Shaping a nanobody against a cyanobacterial hydrogenase maturation protease

Our target is a hydrogenase maturation protease from Cyanophyceae: MSQYLIIGYGNTLRGDDGVGVRVAETIATQQWPAVQVLAVHQLTPELAENIASAKGVIFVDAVPSDAATVEVQPLQPIEIEETLGHTGDPRAILSLVKVLYGCCPAAWWVLIPGRNFEFGEELSPVTEKCLQEAISIIKKFTIN

Our starting nanobody, numbered sequentially along its chain, is: EVQLVESGGGLVQAGGSLRLSCVASGISHSIEAVAWYRQPPGNERDWVATIVKEGGLYADSVKGRFTVSRDNAKNTLYLQMNSLEPEDTATYYCWDLRRNIWGQGTLVTVSS

Backbone model:
Amino acid sequence: MSQYLIIGYGNTLRGDDGVGVRVAETIATQQWPAVQVLAVHQLTPELAENIASAKGVIFVDAVPSDAATVEVQPLQPIEIEETLGHTGDPRAILSLVKVLYGCCPAAWWVLIPGRNFEFGEELSPVTEKCLQEAISIIKKFTIN
Amino acid sequence: EVQLVESGGGLVQAGGSLRLSCVASGISHSIEAVAWYRQPPGNERDWVATIVKEGGLYADSVKGRFTVSRDNAKNTLYLQMNSLEPEDTATYYCWDLRRNIWGQGTLVTVSS
């Protein structure tokens, strides 16, 4: 039976860049039904099988921003270009999934504003507030 | 039987360049997705780069220094490594993601 897959990613040693991981870890402790949760440092090819078998996939990431609220974008695979080397863009791994499996689940990018990406484990106050907003948003996606 | 063979490794000074090759044999169709991984001495394998069709994906640690490409006529994939650093010292493997087949690896040593 297919589950939603929640992938929180980022570097927990770079301030707000760790917020995606924190969201994933928090959701895991709440033991939501019908979800699988992964917290990873970066999006690597090994994730393709998990994504391909999911009902839908939600990527949770930090973005440098002056915003005070979470942004949600629908995602589609894109043509991979030579210059596309950023491991934080989930459209790249969705393209890999499509090549390997011929299809790709519905996908969403939950973008949490980050202010401070310097070395450290602490989240800034605005990012901490948006962490809770992100969890609320993700819960509404996976319940329906 | 499908096999992947890496070559091109060796000893190089920091700042230097190497080009690794991954030759696939026993394949009736082109390889659509191949990843390069590396295993530094005493550590686990780390993802380096992936080629999907004509595009490349790169780990942050190598972006801007490494480039993947392919030659479909030769059934060969390349990893061009520039501006090498001692931290790039590792055994480099190619991985056919669809078939779950790994090569035997080629050693790259970057001296300071």
């Amino acid at each position: 039976m297919s589950q939603y897959l929640i992938i929180g990613y980022g570097n927990t040693l770079r301030g707000d860049d760790g917020v995606g991981v924190r969201v994933a870890e928090t959701i895991a402790t709440q033991q939501w039904p019908a979800v699988q949760v992964l917290a990873v440092h970066q999006l690597t090819p090994e994730l393709a099988e998990n994504i391909a078998s999911a009902k839908g996939v939600i990527f949770v990431d930090a973005v440098p921003s002056d915003a005070a609220t979470v942004e949600v974008q629908p995602l589609q695979p894109i043509e991979i270009e030579e210059t596309l080397g950023h491991t934080g863009d989930p459209r790249a791994i969705l393209s890999l999934v499509k090549v390997l499996y011929g299809c790709c689940p519905a996908a969403w990018w939950v973008l949490i504003p980050g202010r401070n990406f310097e070395f450290g484990e602490e989240l800034s106050p605005v990012t901490e507030k948006c962490l809770q907003e992100a969890i609320s948003i993700i819960k509404k996606f996976t319940i329906n | 039987e499908v096999q992947l063979v890496e070559s091109g490794g060796g000893l190089v000074q920091a700042g230097g360049s190497l080009r690794l090759s991954c030759v696939a044999s026993g394949i009736s169709h082109s390889i659509e997705a191949v990843a390069w991984y590396r295993q530094p001495p005493g550590n686990e394998r780390d993802w380096v780069a992936t080629i999907v069709k004509e595009g490349g994906l790169y780990a942050d640690s190598v972006k801007g220094r490494f480039t993947v490409s392919r030659d479909n006529a030769k059934n060969t994939l390349y990893l061009q490594m520039n501006s090498l650093e001692p931290e790039d010292t590792a055994t480099y493997y190619c991985w056919d993601l669809r078939r779950n087949i790994w090569g035997q690896g080629t050693l790259v040593t970057v001296s300071s």

Every structure and every effect on binding here is a computer prediction, not a measurement.

We begin with two swaps in the binder's CDR2, T50Y and Y58L. T50 only grazes target P45, and Y58 brushes target L84, G85 and T87. Should these swaps be adopted, the target is predicted to be held more tightly. Y50 now packs against target P45 and L96, while L58 keeps only a faint contact with T87. The larger ring probably fills space that threonine left open, though we cannot separate the two swaps. This variant becomes the parent, the design we build on and compare against.

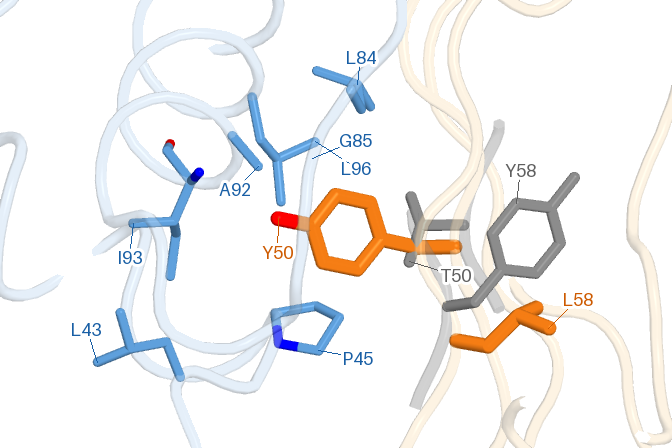
T50Y and Y58L near target P45, L84 and L96, with old side chains in gray, new ones in orange and target residues in blue. Dashes in these pictures mark polar contacts in a single prediction; the discussion ignores those that don't recur across predictions.

Next come V52Y and L57T. In the parent, V52 rests against target L84, L96 and V99, and L57 against target H86 and T87. With these swaps, modelled binding comes out about equal to the parent's. Y52 lies on target I80, S95 and L96, while T57 only skims H86 and A92. The tyrosine seems to trade one largely hydrophobic patch for another. We keep the parent.

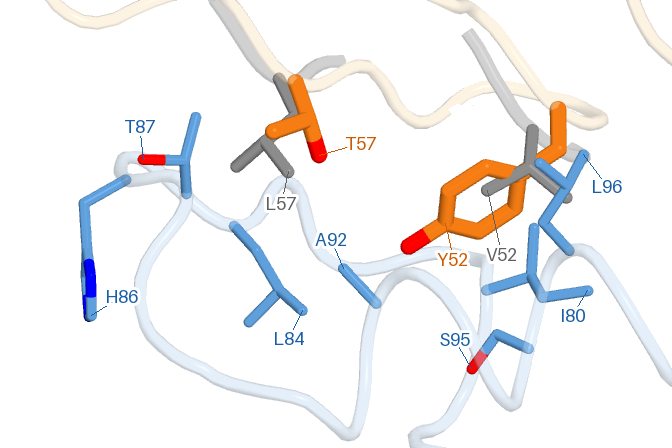
V52Y and L57T, with target I80, H86, A92, S95 and L96.

Now we make a change in CDR3: L97Y with R98F. L97 sits against target L96 and L100, and R98 hydrogen-bonds to the backbone of target V99. The predicted outcome is a steep decline. There is no reliable placement of this binder, so we have no new contacts to read. Two aromatic rings may crowd the site, and phenylalanine has no side-chain donor to replace arginine's. We take neither swap.

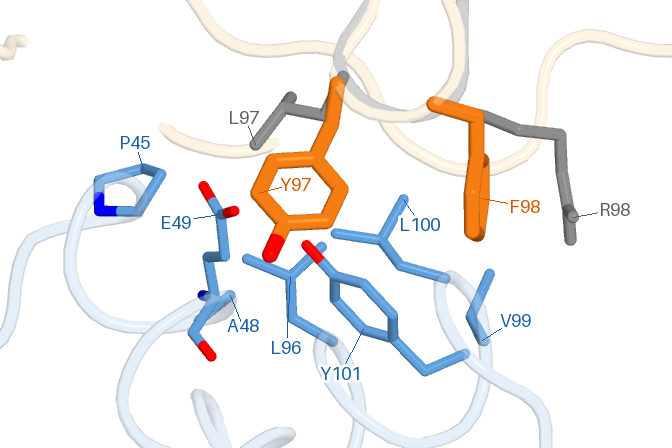
L97Y and R98F laid onto the parent's pose, by target L96, V99 and L100.

We turn to A59Y and W95Y. A59, in CDR2, lightly touches target Q42 and T87, and W95, in CDR3, leans on target E46. Following these swaps, computed binding is reduced. Y59 packs on target Q42, L43 and T87 and hydrogen-bonds to the backbone of the latter two. But Y95 has no lasting hold on the target, and the binder's D60 loses its bonds to Q42 and T87. Those losses may outweigh the gains, and the parent stays.

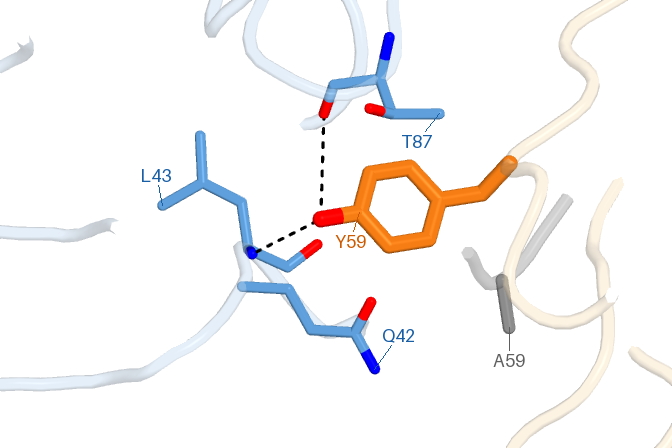
A59Y by target Q42, L43 and T87, with the old binder laid onto the new pose.

Consider K53D and L57S, both in CDR2. K53 lies against target V99, and L57 against target H86 and T87. These swaps are expected to leave affinity about where it was. Both shorter side chains now only brush the target, while the binder's K63 gains a hydrogen bond to target T87. Apparently neither original contact is essential, or the new bond compensates. The parent is unchanged.

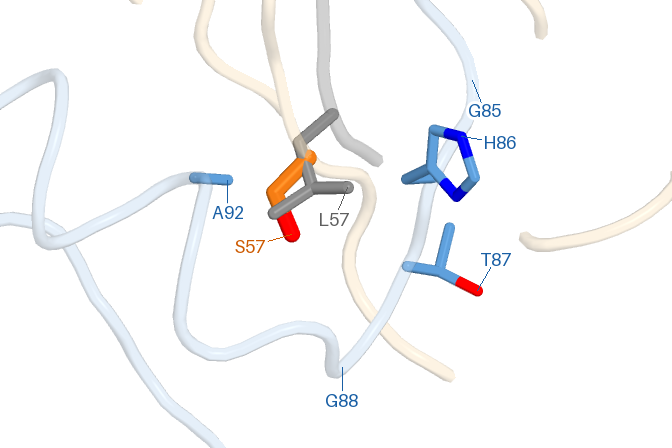
L57S, with target H86, T87 and A92.

Then we have K53I with G56L. K53 again starts on target V99, and G56 is just within reach of target L84. Should we adopt this pair, the target is predicted to be held far more weakly. No trustworthy bound arrangement emerges. Since position 53 has just tolerated a very different residue, suspicion leans toward G56L: glycine permits backbone turns that other residues resist. That is only an inference, and we leave both swaps behind.

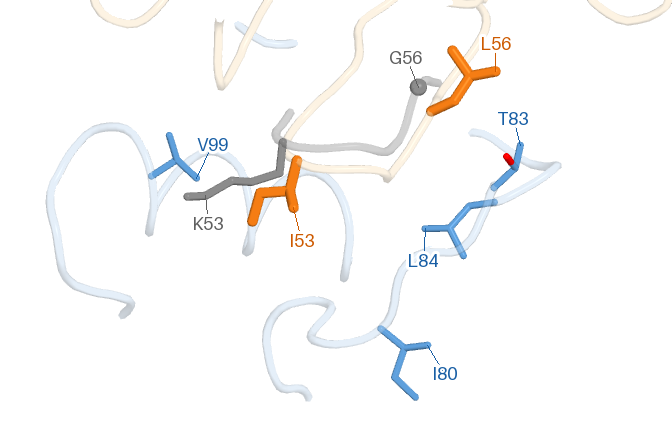
K53I and G56L, with target I80, L84 and V99.

Next are V34M in CDR1 and G55I in CDR2. V34 makes no consistent target contact, and G55 grazes target L84. With these swaps, predicted binding comes out stronger than the parent's. I55 reaches target I78, and the binder's L57 and R98 pick up packing on target A92 and V99, respectively. M34 stays off the target. The new isoleucine pairing is the likeliest explanation, though methionine could help from within the fold. This is our new parent.

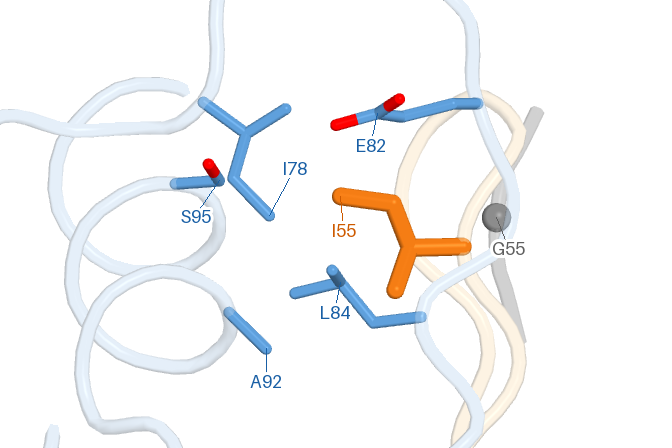
G55I, with target I78, L84 and A92.

We change the two preceding residues, with K53R and E54S. K53 packs on target V99, and E54 on target E81. The computed outcome is an improvement. R53 and S54 keep those same partners, so contacts alone do not explain it. Plausibly, removing a negative charge beside E81 relieves repulsion from an acidic target loop. We carry both swaps forward into the parent.

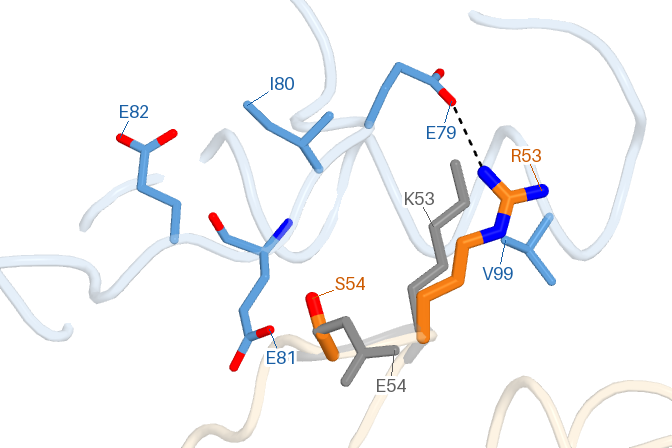
K53R and E54S, with target E79, E81, E82 and V99.

In CDR1 we try H29Y and E32N. H29 has no stable contact with the target, and E32 rests on target V99. Following these swaps, modelled binding is reduced. Y29 does not engage either, N32 hardly reaches V99, and the binder's R98 loses its bond to the V99 backbone, although some contacts appear elsewhere. That lost bond may matter, but we cannot assign it to either swap. We keep the parent.

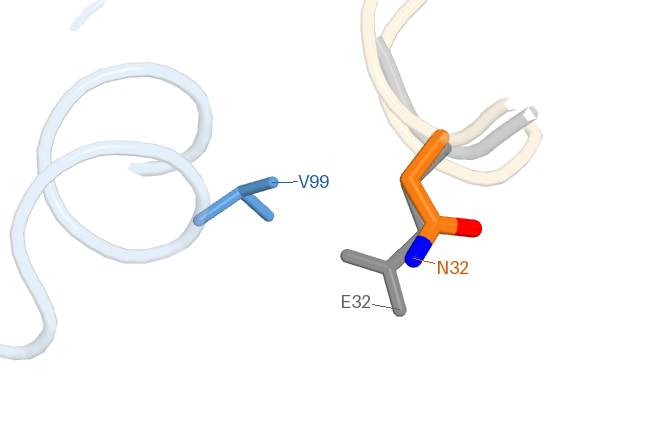
E32N beside target V99.

Now take G56K in CDR2 and N100K in CDR3. Neither original residue touches the target consistently in this parent. The pair is expected to lower affinity sharply. K100 forms a salt bridge with target E49, and K56 skims target L84. Meanwhile the binder's Y37 and V52 lose packing, and Y50 loses a hydrogen bond it makes in the parent to the backbone of target I93. Both replacements of G56 have accompanied large drops, which suggests the loop needs its glycine. We discard the pair.

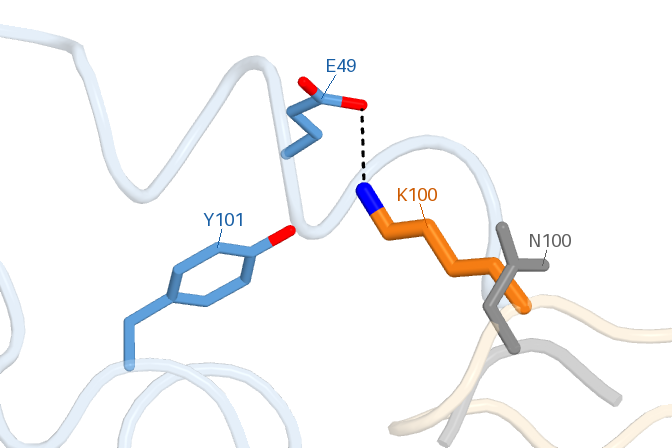
N100K, with target E49 and Y101.

Next we pair E32Q with Y50V. E32 lies on target V99, while Y50 packs on target P45 and bonds to the I93 backbone. Should these swaps be adopted, the predicted hold on the target will be much weaker. V50 still meets P45 but cannot make the hydrogen bond. Q32 only brushes V99, and the binder's R98 loses its bond there too. Losing tyrosine's reach and hydroxyl is a likely cause, and the parent stands.

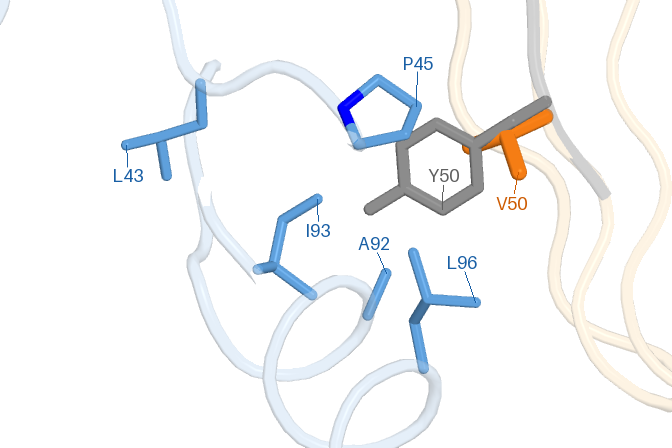
Y50V, with target P45, I93 and L96.

Two familiar swaps return together, E32N and L57S. E32 contacts target V99, and L57 now sits on target A92. With them, computed binding comes out about level with the parent's. Both contacts fade, while the binder's Y50 gains packing on A92. These positions look forgiving, so the earlier decline with E32N may have owed more to H29Y or to that combination. The parent stays.

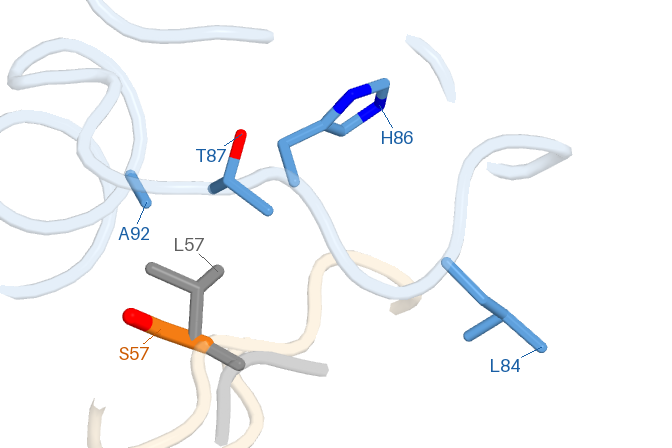
L57S, with target L84, H86, T87 and A92.

We make another change, Y50M with S54K. Y50 holds target P45 and the I93 backbone, and S54 lies against target E81. The predicted outcome is a decline. M50 packs on target P45 and L96 but lacks the backbone bond, while K54 forms a salt bridge with E81. The favorable charge pairing apparently does not make up for the missing tyrosine. We keep neither swap.

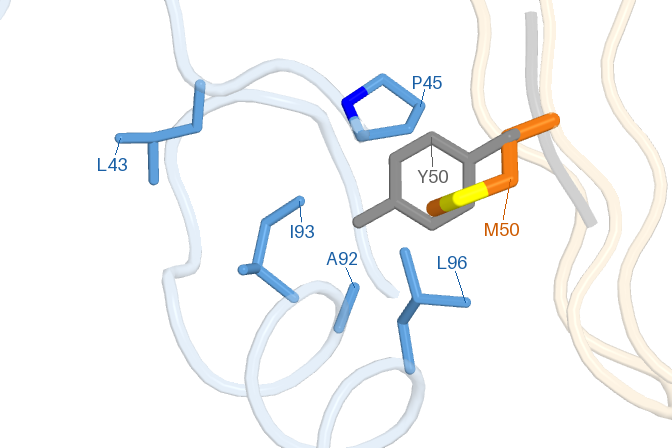
Y50M, with target P45, I93 and L96.

Now come Y50R and V52S. Y50 starts with the same partners, and V52 nestles against target S95, L96 and V99. Following these swaps, modelled binding is greatly reduced. The prediction does not settle on a dependable complex. Putting a charge and a small polar group against this mostly hydrophobic surface is probably costly, though we cannot divide the blame. The parent remains.

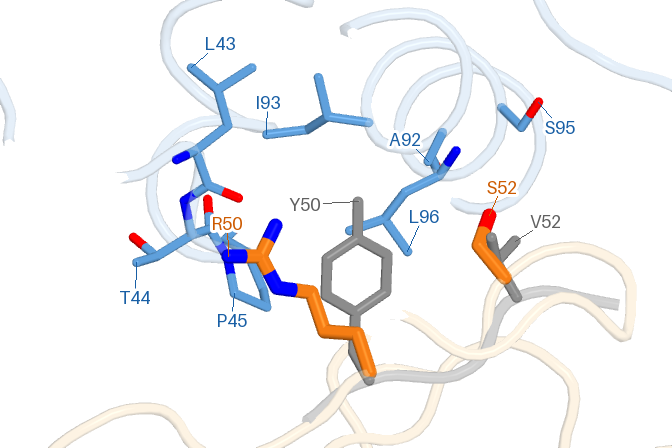
Y50R and V52S laid onto the parent's pose, by target P45, I93, S95 and L96.

Consider Y50F with A59Q. Y50 has its ring on target P45 and its hydrogen bond to I93, and A59 grazes target Q42. These swaps are expected to lower affinity substantially. F50 packs on target P45 and A92, and Q59 still only grazes Q42. Phenylalanine keeps the ring but lacks the hydroxyl, which points to the I93 bond. Yet both larger residues at position 59 have accompanied declines, so A59Q may share responsibility. We stay with the parent.

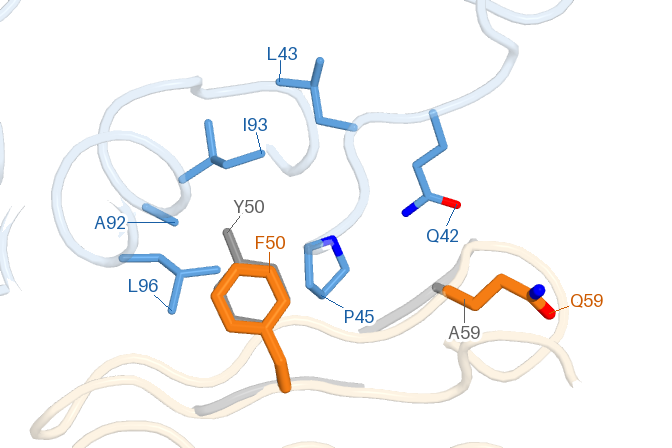
Y50F and A59Q, with target Q42, P45, A92 and I93.

We also try E32S and L97A. E32 rests on target V99, and L97 spans target P45 and L100. Should we adopt them, the target is predicted to be held much more loosely. A97 keeps L100 but loses P45, and S32 scarcely touches V99. Since shortening position 32 can be tolerated, the likelier cause is a hydrophobic gap where the leucine was. We take neither.

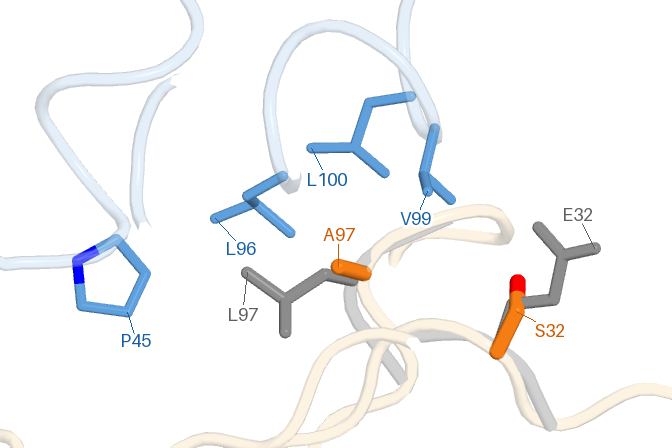
E32S and L97A, with target P45, L96, V99 and L100.

The best design is therefore our current parent, carrying V34M, T50Y, K53R, E54S, G55I and Y58L. Its predicted binding is far better than the starting nanobody's, and its interface is modelled with confidence. Its sequence is: EVQLVESGGGLVQAGGSLRLSCVASGISHSIEAMAWYRQPPGNERDWVAYIVRSIGLLADSVKGRFTVSRDNAKNTLYLQMNSLEPEDTATYYCWDLRRNIWGQGTLVTVSS

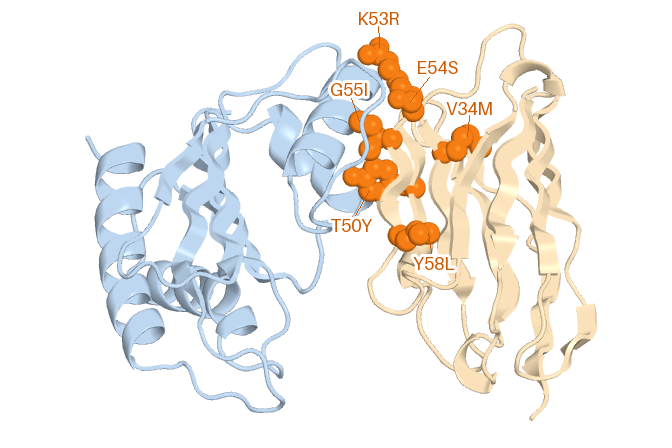
The whole final complex, with the target in pale blue, the binder in pale orange and the side chains that differ from the start as orange spheres.

So what does this target want? Bearing in mind that every swap came with a partner, the predictions favor covering its hydrophobic helical surface around P45, L96, V99 and L100. The strongest case is for tyrosine at binder position 50, packing on P45 and bonding to the I93 backbone. They also favor a hydrophobic residue at 52, leucine at 97, and arginine at 98 to bond to the V99 backbone. In the framework, the binder's Y37, W47 and D60 hold the target stretch from Q42 to E46.

Along CDR2, the predictions favor arginine at 53, a small neutral serine at 54 beside target E81, isoleucine at 55 to reach target I78, and glycine kept at 56. Binder positions 32 and 57 allow some freedom. They argue against replacing the binder's Y50 or G56, enlarging A59, shrinking L97, or putting aromatic rings at both 97 and 98. And they do not favor gaining a salt bridge at the edge while giving up contacts at the center.